# Fitting a helical minibinder to PET54

A tryptophan on a strand of PET54, a *Saccharomyces cerevisiae* protein, offers a broad ring for a binder to lean on. A 102-residue helical minibinder starts with aromatic side chains gathered around it. All structures and binding effects here are computed, not measured.

Target sequence: MKASSKAIKLVLDHLKSTGRVLGSVESGNSATISEKTASVNKQQQLQEKKPSVLQYRSYNPYLVKEDFLSILPENLYKKRGQFTNELDFQLMKVRDPKYFQFKDQYYLFFNDYNSLTEYIKLTKHSRINKIRVKMTPLAQPLPTLLTKLQRYSKNLYNAFRSSEQYFEGLNEKVDVSGEFTTNQLRSILDSVEEIENKSVLVWNIPTKLRSHDILNYFWFYNIRSSFKIYWDDEMKRNLRFISFENSHDAYRFKRNYHGLLAKELLTLSEKGDAADYSLEMDDSKILIEHLSE

Starting binder: SDEVRYLLERARFLLLYAKWLIRFAEYLADQGDYETAIELFNEALEFLEKALDLLDQARKKAEELGDPSLAEKIRDLMKEAREKLEEAEELIQRAEQMLKEK

Predicted structure:
């Protein structure tokens, strides 16, 4: 899967080809009712298969694939490409599906279970940042894992498009259909990564700024959607999802505003009501998490 | 119950915010801005203490409702919050020491 700019479309097309009812809907092909029936039957058949997935728990949100490759033993210098191809995996930073917060864990998706067990064997005495690794095979049945990943992917895709789709979709059932393959998983993960590259989570944007204020003030960042996904009135903190048309603007937004005092954002805005910003906001800082970092 | 769910949702939100504050404060301390880092670590402590209070209320309510599985899940989350609180306290002490050495 090397196509970079079309990952979202590839996942949607792949889901259509593997998860849709082919015989009953040759042109209309979005018959969710038929796909739910087929998905339930296949989920029952898939429930007994173990996924080839390792779980690694870590508070460090900045681990990348190279961190997990570099702990393989001295064999790394013998056959760089050949060895990594045989033990190749796709890394996923696990986030919750509602607030997209890092869950202090990573998934390593292997092509088959033999590769997973070999990785454990080769790394059992290794360390990442001086912490001894403990790689644990994921115990969840395959249908449960697929449902979890599709739930996350759909919530993220809906948030990327609009607040309305995000909130309406929170309780929507997720179809898991088609034959489980490593290529399907890689396609889902690629699509998620594409959206994550264009998205940020932002704490403490002043509540006085509504979504249209955000779009107007930040017009030069090409924001696709912006909305509050959670807020706490007592503690006066909020979390906002902001998505961009491209990853450069998401990175640039974080670079320019991460750590800024929230009240200073109000003074920078073109809102004409400049009086008494201290009553509107405390000394909270705007904190920005880029989802791909 | 709806009350337990509300308490858990709030506690989880505050715990996640405190975790982010700690990560940002650690970055600032690595850059030598120990004063700002200490301020953020202390804010994280405040939010962790509130989260623990909410979790304790949720645990008590879950036990009153006779749901030991839920109460155990809440205790696991409280353990996580306590570990983060202890981590933040240690980071404050280290940052304060570094500030004095400057």
């Amino acid at each position: 899967m090397k196509a970079s700019s079309k990952a979202i479309k590839l996942v949607l097309d792949h889901l259509k080809s593997t998860g849709r009812v082919l015989g009953s809907v040759e042109s209309g092909n979005s018959a969710t009712i038929s796909e739910k029936t087929a998905s339930v039957n296949k989920q029952q058949q898939l429930q007994e298969k173990k996924p080839s997935v390792l779980q690694y728990r870590s508070y460090n949100p900045y681990l990348v694939k190279e961190d997990f490759l570099s702990i393989l033993p001295e064999n790394l210098y013998k056959k760089r490409g050949q060895f990594t191809n045989e033990l190749d995996f796709q890394l996923m930073k696990v986030r919750d599906p509602k607030y997209f917060q890092f869950k202090d864990q990573y998934y390593l998706f292997f092509n088959d279970y033999n590769s997973l067990t070999e990785y454990i064997k080769l790394t059992k005495h290794s360390r990442i940042n001086k912490i001894r690794v403990k790689m644990t095979p994921l115990a969840q049945p395959l249908p449960t894992l697929l449902t979890k990943l599709q739930r996350y992917s759909k919530n993220l895709y809906n948030a990327f498009r609009s607040s309305e789709q995000y909130f309406e979709g929170l309780n929507e059932k997720v179809d898991v259909s088609g034959e489980f393959t490593t290529n399907q998983l890689r396609s889902i993960l690629d699509s998620v990564e594409e959206i994550e590259n264009k998205s940020v989570l932002v704490w403490n944007i002043p509540t006085k700024l509504r979504s249209h204020d955000i779009l107007n003030y930040f017009w030069f960042y090409n924001i696709r959607s912006s909305f509050k996904i959670y807020w706490d009135d007592e503690m006066k903190r909020n979390l906002r999802f902001i998505s961009f048309e491209n990853s450069h603007d998401a990175y640039r937004f974080k670079r320019n505003y991460h750590g800024l005092l929230a009240k200073e954002l109000l003074t920078l805005s073109e809102k004409g009501d400049a009086a008494d910003y201290s009553l509107e906001m405390d000394d909270s800082k705007i904190l920005i998490e880029h989802l791909s970092e | 119950s709806d009350e337990v769910r509300y308490l858990l949702e709030r506690a989880r939100f505050l715990l996640l915010y405190a975790k982010w504050l700690i990560r940002f404060a650690e970055y600032l301390a690595d850059q030598g801005d120990y004063e700002t880092a200490i301020e953020l670590f202390n804010e994280a402590l405040e939010f962790l203490e509130k989260a623990l209070d909410l979790l304790d209320q949720a645990r008590k309510k879950a036990e009153e409702l006779g749901d030991p599985s839920l109460a155990e899940k809440i205790r696991d989350l409280m353990k996580e919050a306590r570990e983060k609180l202890e981590e933040a306290e240690e980071l404050i002490q280290r940052a304060e020491q570094m500030l004095k050495e400057k």

That tryptophan, target W203, meets F13, Y17 and W20 of binder helix 1, while helix 2 lies against target M235 and R237. Each mutant carries swaps in the parent sequence, meaning the best binder so far.

## Mutant 1: K19Q+Y27Q+L28E

On helix 1, K19 forms a salt bridge with target D104; Y27 and L28 have no lasting partners. Predicted binding is essentially unchanged, and the parent sequence stays. The binder shifts and Q19 meets target L22, so new packing may offset the lost bridge.

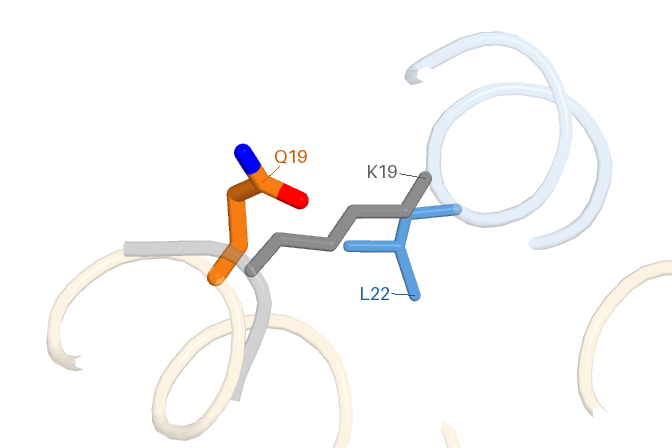
K19Q near target L22, with the old side chain gray, the new one orange and the target's residues blue. Here and below, any dashes link polar atoms that lie close in one sampled model; a bond that most other predictions lack is treated as absent in the text.

## Mutant 2: L16M+K19Q+W20F

Along helix 1, L16 touches target Q101, K19 pairs with target D104, and W20 rests on target W203 and E289. This mutant is predicted to bind more tightly and becomes the parent sequence. M16 reaches target Y99 as well as Q101, F20 lies on target W203 and L287, and Q19 is free. Flexible methionine may fit the tyrosine ring well, though no swap is isolated.

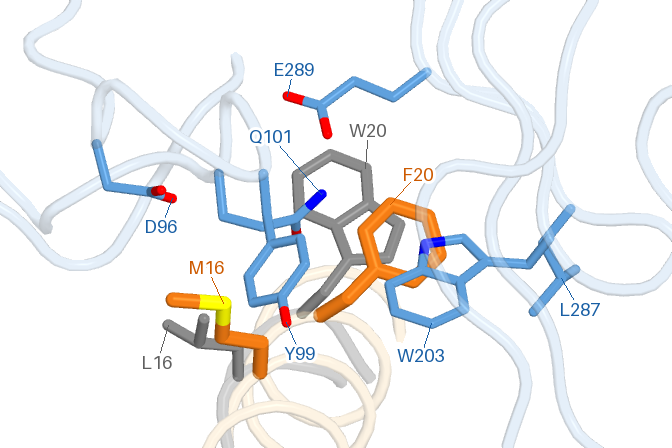
W20F and L16M beside target Y99, Q101, W203 and L287.

## Mutant 3: F20W+L28E+F47I

F20 contacts target W203 and L287, L28 is unengaged, and F47 on helix 2 covers target M235 and R237. The result is a far poorer predicted binder and is dropped. W20 adds a hydrogen bond to target E289, E28 finds no partner, and I47 only grazes the phenylalanine's former neighbours. Looser helix 2 packing may contribute.

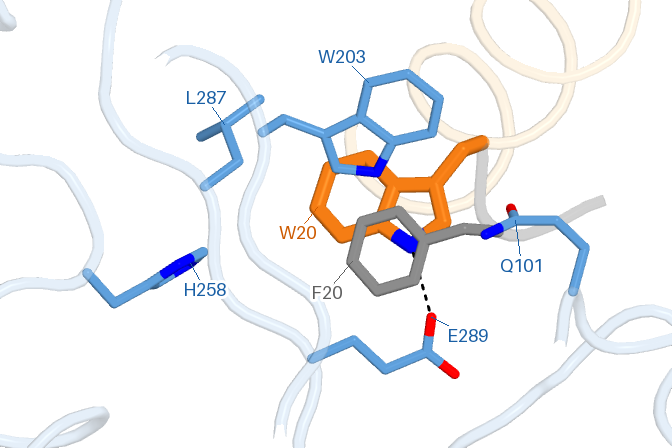
F20W among target W203, L287 and E289.

## Mutant 4: F20W+F47I+D53K

F20 again starts against target W203 and L287, and F47 against target M235 and R237; D53 on helix 2 has no stable contact. Tighter binding is predicted, making this the parent sequence. W20 hydrogen-bonds to target E289, I47 settles against target R237, and K53 stays free. The indole's bond plausibly helps. Only positions 28 and 53 distinguish this from mutant 3, and neither engages PET54, so the gap has no direct explanation.

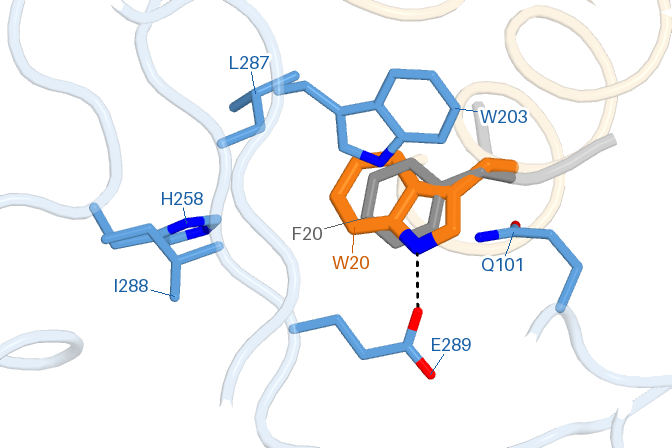
F20W with target W203, H258, L287 and E289.

## Mutant 5: E43D+K53D

On helix 2, E43 makes a salt bridge with target R237, while K53 has no partner. The mutant is probably a poorer predicted binder and is not kept. The bridge disappears, although binder K50 gains one with target E234. Aspartate keeps the charge but, being a carbon shorter, likely cannot reach.

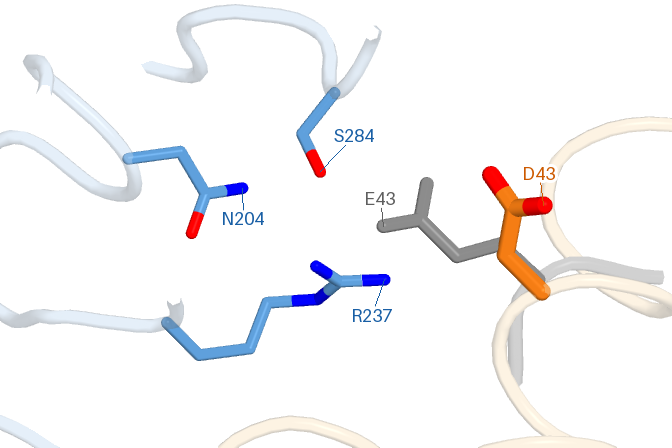
E43D near target N204, R237 and S284.

## Mutant 6: M16F+F24L+K53D

M16 lies against target Y99 and Q101, F24 farther along helix 1 meets target H258, and K53 is free. This combination is predicted to bind much more weakly, so the parent sequence stands. F16 adds target D96, L24 merely brushes its neighbours, and binder F13 loses target R237. A rigid ring at 16 may displace the helix, or the smaller residue at 24 may leave a gap.

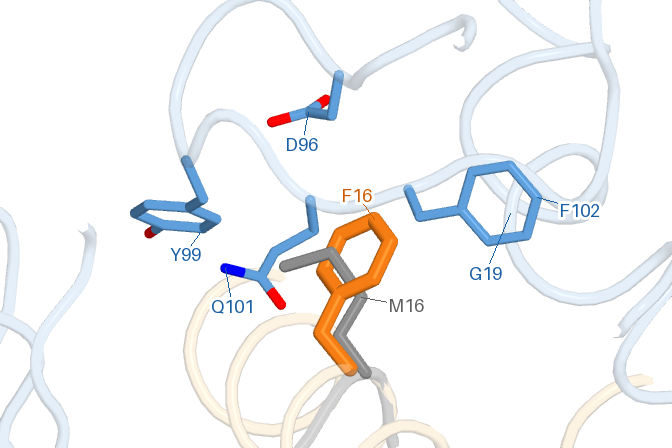
M16F beside target D96, Y99 and Q101.

## Mutant 7: W20F+K53D

W20 sits on target W203 and L287 and hydrogen-bonds to E289; K53 makes no steady contact. Predicted binding weakens, and the swaps are discarded. F20 still touches target W203 and L287 but has no donor for E289, a likely cost. Mutant 2 may therefore have gained despite its phenylalanine.

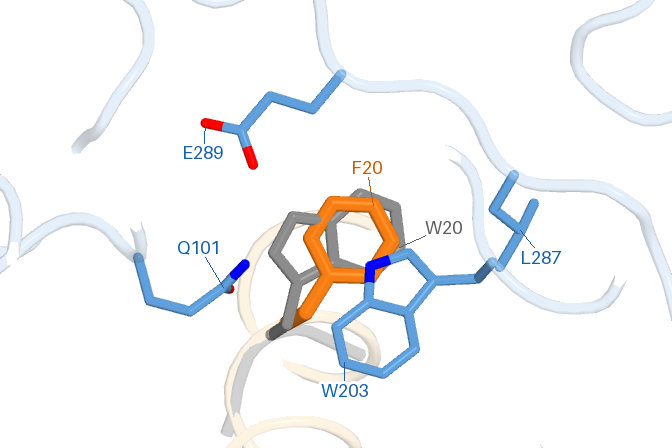
W20F against target W203, L287 and E289.

## Mutant 8: R12Y+M16F+K53D

R12 on helix 1 and K53 lack stable partners, while M16 contacts target Y99 and Q101. Here the design is a much poorer predicted binder and is set aside. Both new rings touch target I8 and Y99 in a shifted pose. Added contact need not mean better fit, and suspicion falls again on F16.

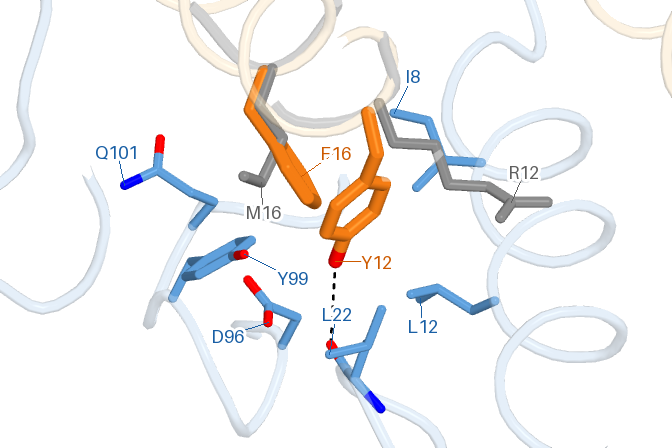
M16F and R12Y near target I8, L12, Y99 and Q101.

## Mutant 9: K53D+E80D

Neither K53 nor E80, on helix 3, holds on to the target. The mutant is predicted to bind slightly more tightly and takes over as the parent sequence. Both aspartates are also free, but binder F13 gains target D232 and binder K50 pairs with target E234. Any benefit seems indirect.

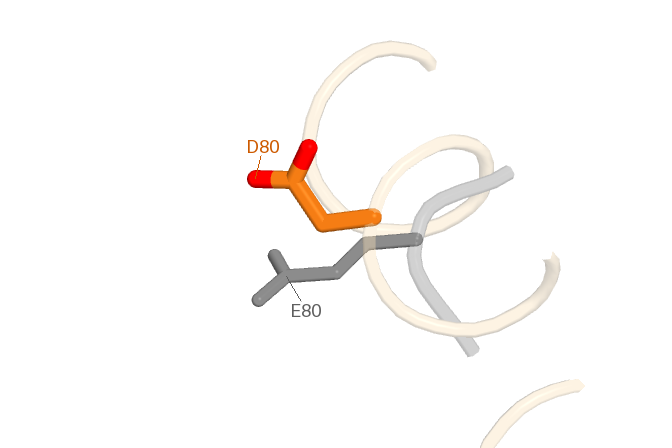
E80D, with no target residue close enough to draw.

## Mutant 10: W20Y+E43Q

W20 touches target W203 and L287 and bonds to E289, while E43 pairs with target R237. Predicted binding is far weaker, and the parent sequence is retained. Y20 keeps the packing but bonds to the backbone of target I288 instead, and neutral Q43 scarcely reaches R237. Either lost polar interaction could be responsible.

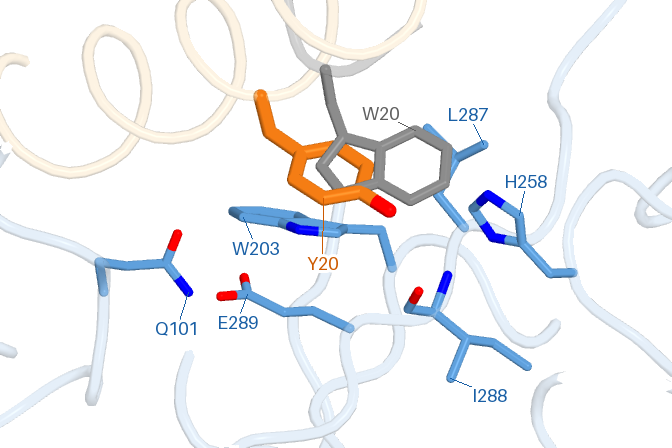
W20Y among target W203, L287, I288 and E289.

## Mutant 11: D80E+K84R

D80 and K84 sit on helix 3 without target partners. The prediction hardly moves, and neither swap is kept. The new residues preserve their charges and stay off the interface, which probably explains the indifference.

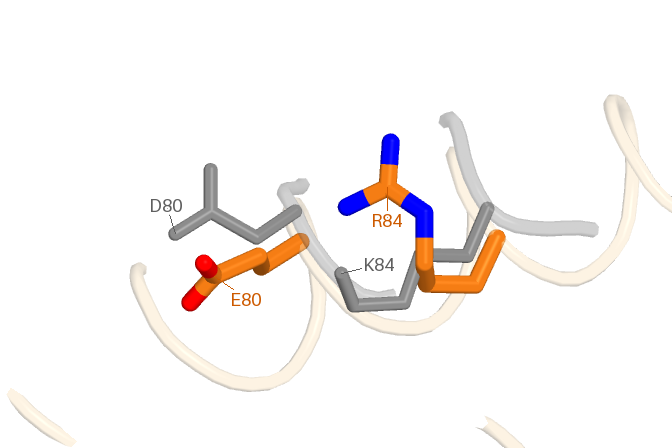
K84R and D80E, with no target residue within drawing range.

## Mutant 12: M16F+D80E+K102R

M16 rests on target Y99 and Q101; D80 and the binder's terminal K102 are unengaged. This mutant is predicted to bind far more weakly and goes no further. F16 adds target D96, while the other new residues remain free. As the only interface swap, M16F is the likeliest cause, perhaps through its bulk and rigidity.

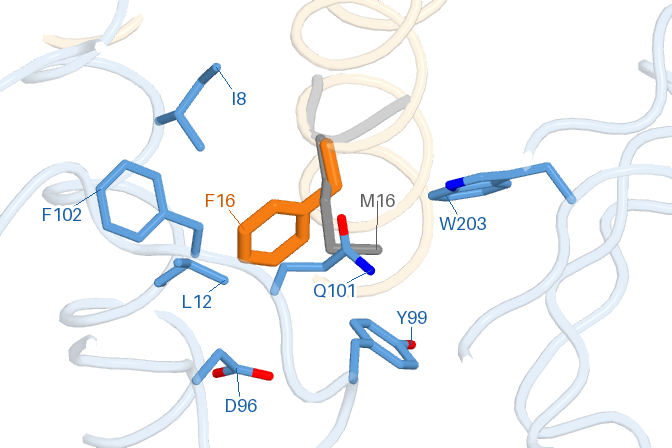
M16F with target D96, Y99, Q101 and W203.

## Mutant 13: R23K+D80E

R23 on helix 1 lies along target Y59 and P61 and hydrogen-bonds to the Y59 backbone; D80 is free. The mutant is about as good a predicted binder as the parent sequence, which stays. K23 keeps the packing and trades the hydrogen bond for a salt bridge with target D104, apparently an even exchange.

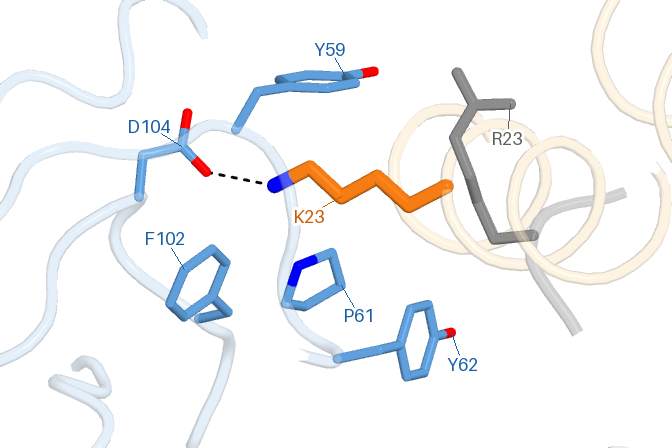
R23K beside target Y59, P61 and D104.

## Mutant 14: D80E+E87Q

On helix 3, D80 and E87 make no lasting target contact. Predicted binding is much the same, leaving the parent sequence in place. Neither replacement engages PET54, so the charge at 87 probably matters little.

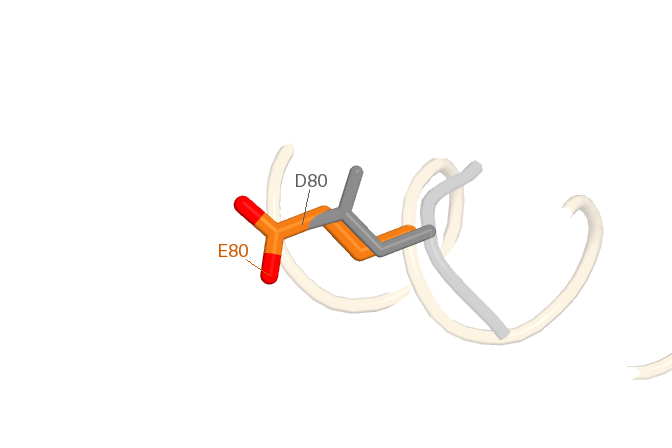
D80E, with no target residue near enough to show.

## What PET54 wants from a binder

The best design is mutant 9, which differs from the start by L16M+K19Q+F47I+E80D and is predicted to bind far more tightly, with a confidently modelled interface.

Final binder: SDEVRYLLERARFLLMYAQWLIRFAEYLADQGDYETAIELFNEALEILEKALDLLDQARKKAEELGDPSLAEKIRDLMKDAREKLEEAEELIQRAEQMLKEK

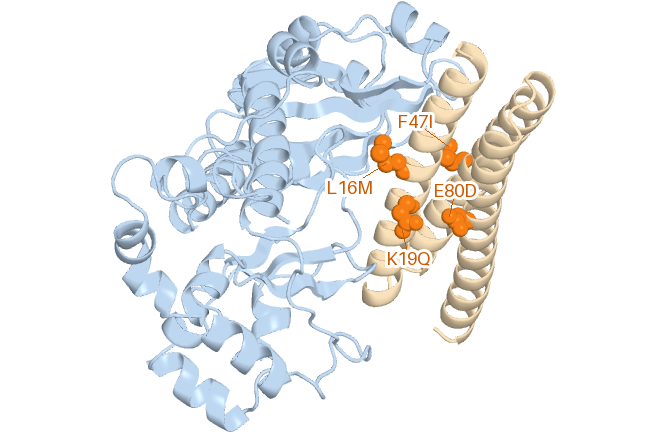
The final complex, with the target pale blue, the binder pale orange and side chains that differ from the start as orange spheres.

The predictions favor an aromatic face on helix 1, with F13, Y17 and W20 around target W203. F13 and Y17 are never varied, so their importance is inferred from contacts. Position 20 seems best served by tryptophan, which combines packing with a hydrogen bond to target E289. Position 16 suits flexible methionine against target Y99 and Q101, and position 43 appears to need glutamate's length and charge to reach target R237.

Around this centre, the model places binder L14 on target M235 and binder F24 on target H258. Binder R10 and K50 complement the acidic patch of target D232 and E234, and binder E39 pairs with target K285. Arginine or lysine serves at 23, and conservative helix 3 swaps matter little.

The predictions argue most consistently against phenylalanine at 16 and, more tentatively, against replacing W20 or shortening or neutralizing E43.